Substitutions in a minibinder against a bacterial ABC-type transport auxiliary lipoprotein

The target was a bacterial protein containing an ABC-type transport auxiliary lipoprotein component domain.

Target sequence: MMRKLAVPLAAAFLLAGCFSSTPAKRYFQIVALEQDAGTHPEIGRALYIEPVRVDPLYDDFRVIYRVSPFELKYYSTVFWAKKPSDLFREAMGQYLLRKEGFAQVTIDILQGDPDVVLRSNVRLVEEIDNPDVWFGRLAMDFEFFEFKSGTRLARHSFDRRLPLGSRKVQFLPSALSRILVEELDIAVGKLAGALLGK

Starting minibinder, 82 residues: MLEEIRKLPIDERYAALRALFAAWLKANPDEKDPEPDPETLEVLRELGELMASPDYSPESREIFQNYNGAAFDYYYLMYIPQ

Computed backbone of the complex, before any changes:
């Protein structure tokens, strides 16, 4: 009688151990980095940031990594914390506000007519897994329009990669964040040149 | 060691601090995130201060980004108060 009861108890302990081996899911965001000195040129205008468009291949919560020119894979346990369109829009808004080039930065057009509209497109956002070095890669288009006329004031496109320094996926969002803010600096500089240099 | 580094011109000081951070990364290759020791936390803080300096050269910035910049940004944001 006593030996039969001990066997079920031992099985329960074994089942509890199995649950502890499941890999934890990780969720990453893009961050408006702030280590760099300075501010943007004073443009002064009210900016509206449109919803960021994302290429359908990359418009997914799963993080994509590239193993060859022809092969992409998804991480099974690594995700973006929000839709890529929301991640980029929020980081861009926070960064542009902090850099003080625009008098206002908003994602809500119902707050009143802006002076300038930022239209953005993410062509790709991925990790590149070479045998020796891992990279973060970001490719985007930025376009600034005058709200009233619809005239394009400035345009900036890029396709950049940065080494991660090691084979740690958590360095991907920091590399992508760095690319984003540096290329935004260039894009705002082009806008400022078009508006203020005239 | 840090006292000697602090006496260097800004680009040399930056290069020395970058080398200390790179050495820490190499010593901690494991997939899990190691917690920086107090000396490494000071290296992170001083690198952040130099990168915020108006004297921080474009050449130094490019070297850093092409070496360990992504790792620096990650640990700096995690452990250094903003």

The site centered on a target helix bearing Q170, F171, S174, A175 and R178, flanked by loop residues including Q35, D36, L164 and K168. The binder met it mainly with helix 4 and the loop after helix 2. All structures and effects on binding described here came from computational prediction, not laboratory measurement.

(1) The first variant changed binder D to L at position 33, where the loop aspartate had hydrogen bonded to target Q170. Predicted affinity fell sharply from the start, which remained the working design. No reliable binding mode emerged, plausibly because leucine's nonpolar side chain could not form that bond.

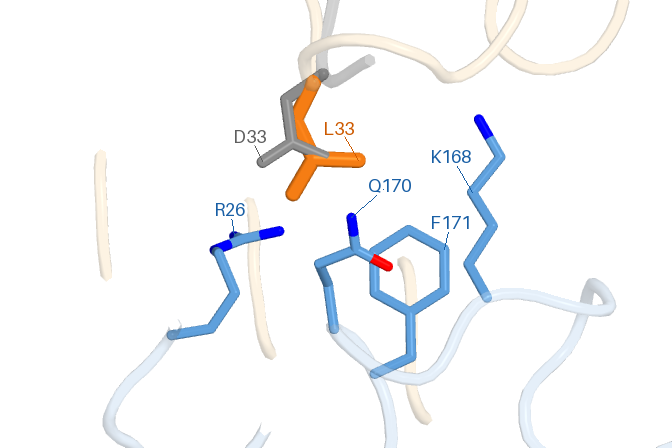
D to L at position 33 near target R26, K168, Q170 and F171, with the old side chain gray, the new one orange and target residues blue. Each close-up shows one of several predicted models, with close polar atoms joined by dashes; only those that persist from model to model count as bonds in the text.

(2) Helix 4 received A to D at position 70, A to S at 71 and Y to F at 76. A70 had nestled against target L164 and A175, with a backbone hydrogen bond to S174, while A71 had contacted F171 and Y76 had contacted Q35. The variant ranked far lower and could not be placed with confidence. Burying a charge at position 70 was a likely cause, although it was not tested alone.

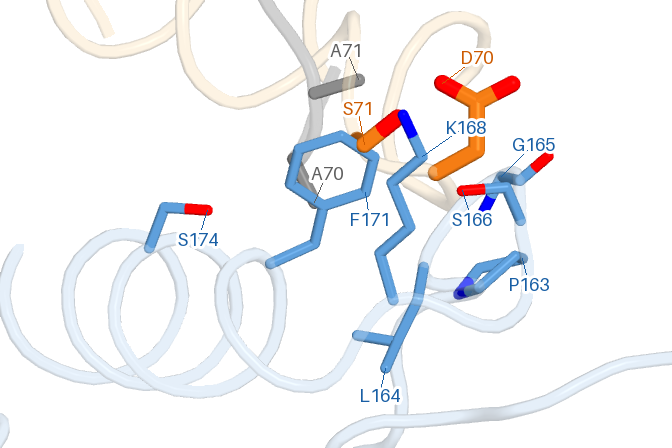
A to D at position 70 and A to S at 71, overlaid on the working design's pose near target L164, F171 and S174.

(3) This variant combined P to A at position 34, Q to R at 65 and D to F at 73. Loop residue P34 had lacked a steady contact. On helix 4, Q65 had rested against target R178, and D73 had formed a salt bridge with R178 and a hydrogen bond with Q35. The predicted effect was strongly negative, leaving the complex uncertain. Removing an acid while adding a positive charge beside R178 may have turned attraction into repulsion.

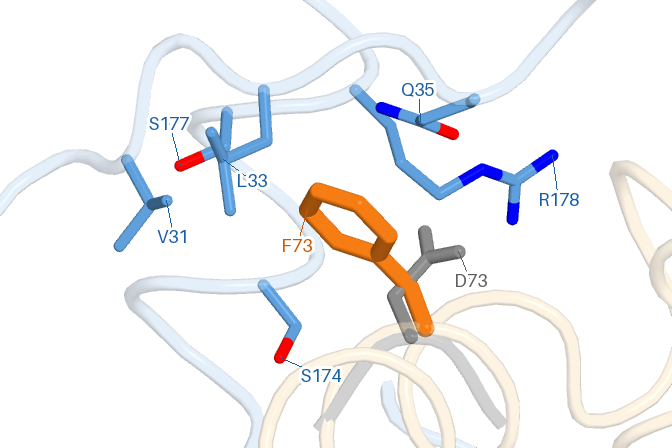
D to F at position 73, with target L33, Q35, S174 and R178.

(4) Next came A to L at position 70, D to Q at 73 and Y to F at 75. The original helix 4 residues had contacted the target's L164/A175 patch, Q35/R178 pair and F171, respectively. The combination was computed to be highly unfavorable and gave no dependable pose. Crowding by leucine or loss of the charge at 73 could each have been responsible.

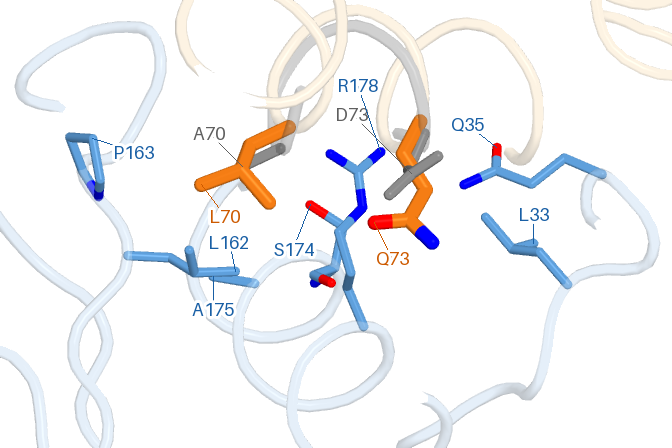
A to L at position 70 and D to Q at 73, with target Q35, S174, A175 and R178.

(5) M to G at position 51 and Y to M at 67 accompanied D to M at 73, the partner of target R178. M51 on helix 3 had grazed target Q35, D36 and R178, and Y67 on helix 4 had grazed G165. The variant was predicted to bind much more weakly. Its contacts could not be assigned, but methionine could not keep the salt bridge, and glycine may have loosened helix 3.

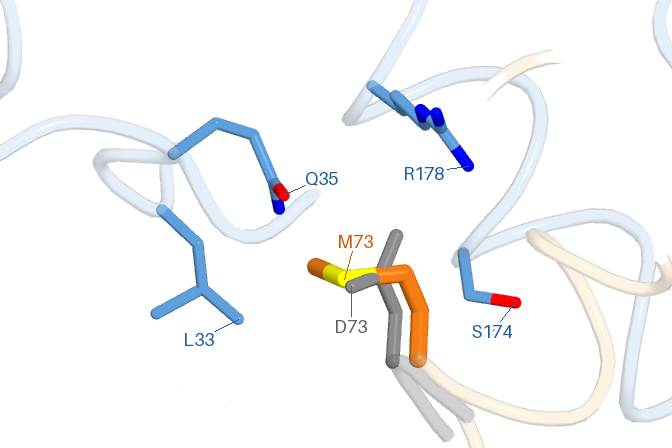
D to M at position 73, with target Q35 and R178.

(6) The substitutions were N to L at position 68, D to E at the salt-bridging position 73 and Q to D at 82. N68 on helix 4 and the terminal Q82 had only brushed target G165 and E34, respectively. Predicted affinity dropped steeply, with no trustworthy complex. Glutamate kept the charge, so its extra length may have fitted poorly, though the other substitutions could also have been at fault.

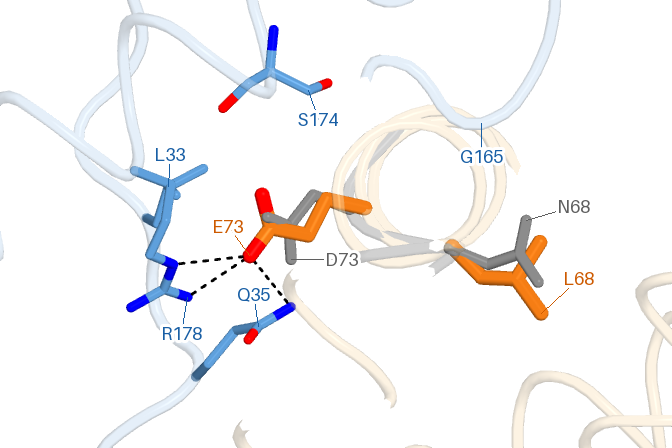
D to E at position 73 and N to L at 68, with target Q35, G165 and R178.

(7) D to N at position 73 altered only the binder residue linking target Q35 and R178. This variant ranked far lower, and its placement was uncertain. Because asparagine is nearly the same size as aspartate but neutral, the result pointed to a need for the negative charge.

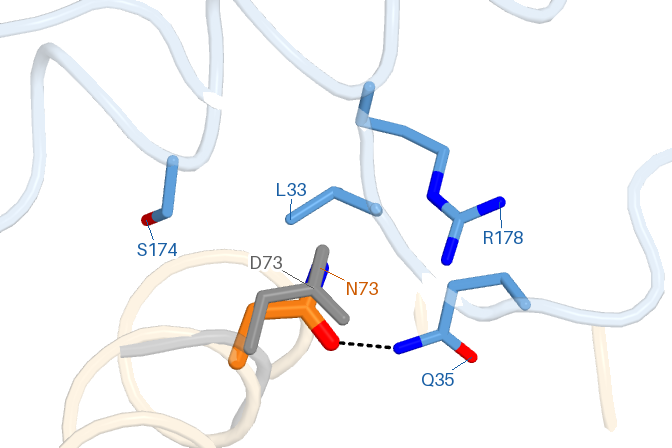
D to N at position 73, with target Q35 and R178.

(8) The same link to target Q35 and R178 was changed by D to L at position 73, again alone. The predicted effect was large and negative. No convincing pose remained, consistent with a nonpolar side chain supplying neither polar interaction.

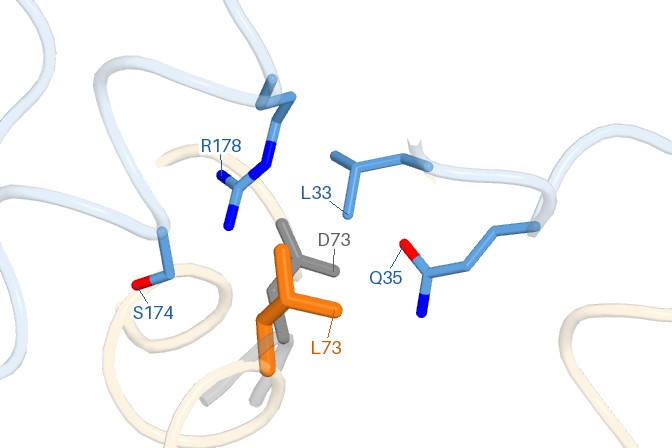
D to L at position 73, with target Q35 and R178.

(9) M to L at position 51, Q to E at 65 and D to Y at 73 replaced residues that had met target R178 through a glancing contact, packing and a salt bridge, respectively. Much weaker binding was predicted, without a reliable geometry. The new acid at 65 apparently could not make up for the one removed at 73, at least in this combination.

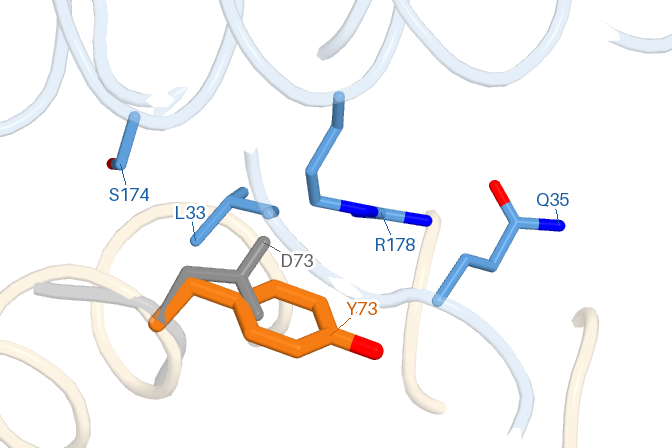
D to Y at position 73, with target Q35 and R178.

(10) With the start still serving as the working design, Y to T at position 67 replaced a helix 4 ring that had scarcely reached target G165. Predicted affinity rose sharply, and this variant became the working design. Threonine made only marginal contact with target L164 and G165, while binder Q65 gained a hydrogen bond to target E182. Threonine's own contacts did not explain the gain; removing the bulky ring may have let the helix settle better.

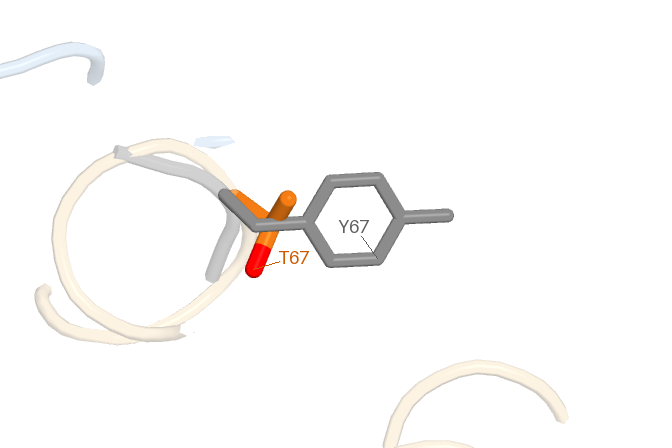
Y to T at position 67, with no target residue near enough to draw.

(11) Two loop substitutions, P to E at position 29 and K to E at 32, joined N to V at 68 on helix 4. P29 and N68 had lightly touched target K168 and G165, respectively, and K32 had no stable partner. The variant ranked higher, and all three were carried into the working design. E32 formed a salt bridge with target R26 and backbone hydrogen bonds with K168 and Q170, whereas E29 and V68 stayed peripheral. A backbone bond to K168 shifted from binder D30 to E31, binder Q65 traded its E182 bond for packing against R178, and binder L77 lost its packing against V31. Charge reversal near target R26 was the likeliest benefit, but it was not isolated.

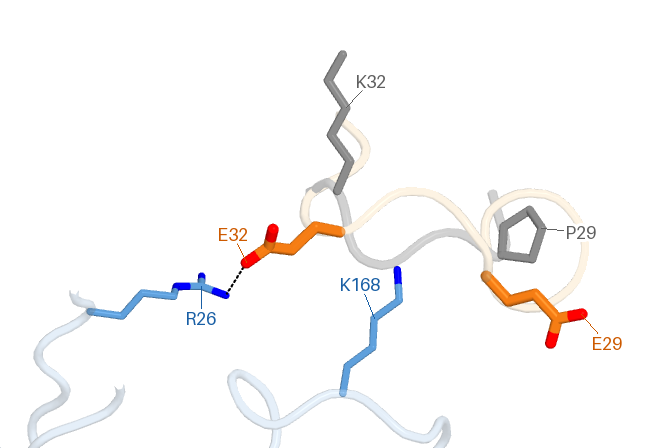
K to E at position 32 and P to E at 29, with target R26 and K168.

(12) M to L at position 51, now alone, replaced the helix 3 residue that had skimmed target Q35, D36 and R178. Predicted affinity was essentially unchanged, and the working design kept methionine. Leucine made no persistent contact, suggesting that those faint interactions contributed little.

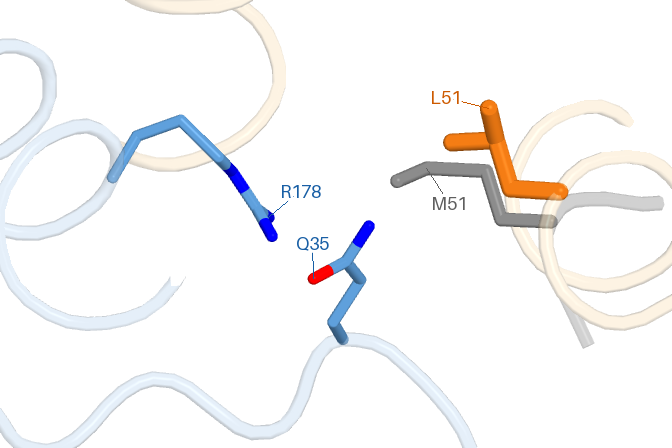
M to L at position 51, with target Q35 and R178.

(13) This variant carried L to S at position 25, P to Y at 34 and Q to M at 65. L25 on helix 2 had lain against target F171, P34 had brushed K168, and Q65 had leaned on R178. The set was computed to be unfavorable and was not kept. M65 preserved the packing, but S25 and Y34 held no steady contacts. Binder D33 also lost a salt bridge with target R26, and binder R61 approached the similarly charged R178. Reduced hydrophobic cover of F171 and poorer charge pairing may both have contributed.

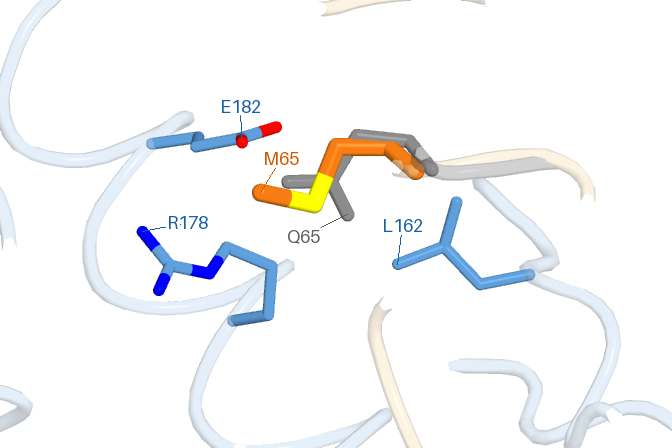
Q to M at position 65, with target L162, R178 and E182.

(14) D to P at position 73 replaced the aspartate still paired with target R178. The variant ranked far below the working design and had no credible pose. Proline removed the charge and, lacking a backbone amide hydrogen, probably also distorted helix 4.

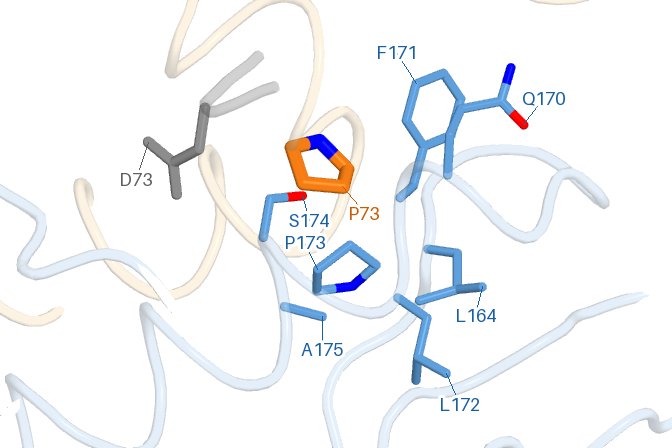
D to P at position 73, overlaid on the working design's pose near target F171, S174 and A175.

(15) Helix 4 received R to K at position 61, A to L at 70 and A to L at 71. R61 had just reached target D36, A70 had contacted L164, S174 and A175, and A71 had sat against F171. Predicted affinity fell markedly, and no dependable complex was obtained. The leucines were probably too large for the closely packed alanine sites, although the three effects were not separated.

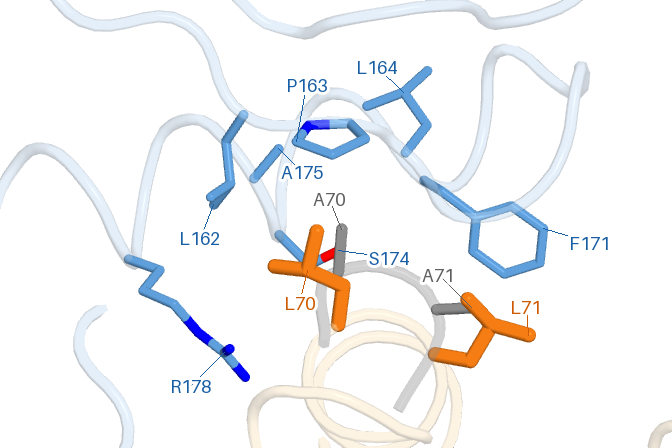
A to L at positions 70 and 71, with target L164, F171, S174 and A175.

Variant 11 was the best overall, ranking far above the start with a confidently predicted interface. It carried P to E at position 29, K to E at 32, Y to T at 67 and N to V at 68.

Final sequence: MLEEIRKLPIDERYAALRALFAAWLKANEDEEDPEPDPETLEVLRELGELMASPDYSPESREIFQNTVGAAFDYYYLMYIPQ

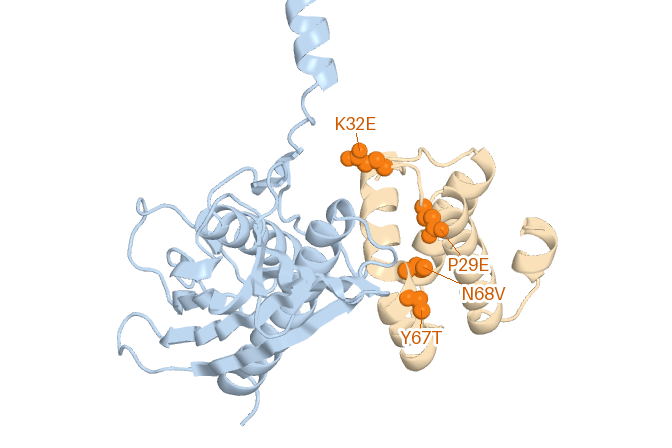
The final complex, with the target pale blue, the binder pale orange and side chains that differ from the start as orange spheres.

Against this target, the predictions favored a close hydrophobic fit bordered by acidic binder residues. Aspartate at 73 paired with target R178, and every variant replacing it ranked far lower. In the binder loop, E32 and D33 engaged target R26 and Q170, while nearby backbone bonds held K168. Small alanines at 70 and 71 fitted against target L164, A175 and F171, with binder L25, Y74 and Y75 also covering F171. Threonine was preferred to tyrosine at 67, and position 51 accepted methionine or leucine. The predictions argued against replacing D73 or putting leucine at 33 and, on the evidence of combined substitutions only, against larger or polar residues at 70 and 71 or a small polar one at 25.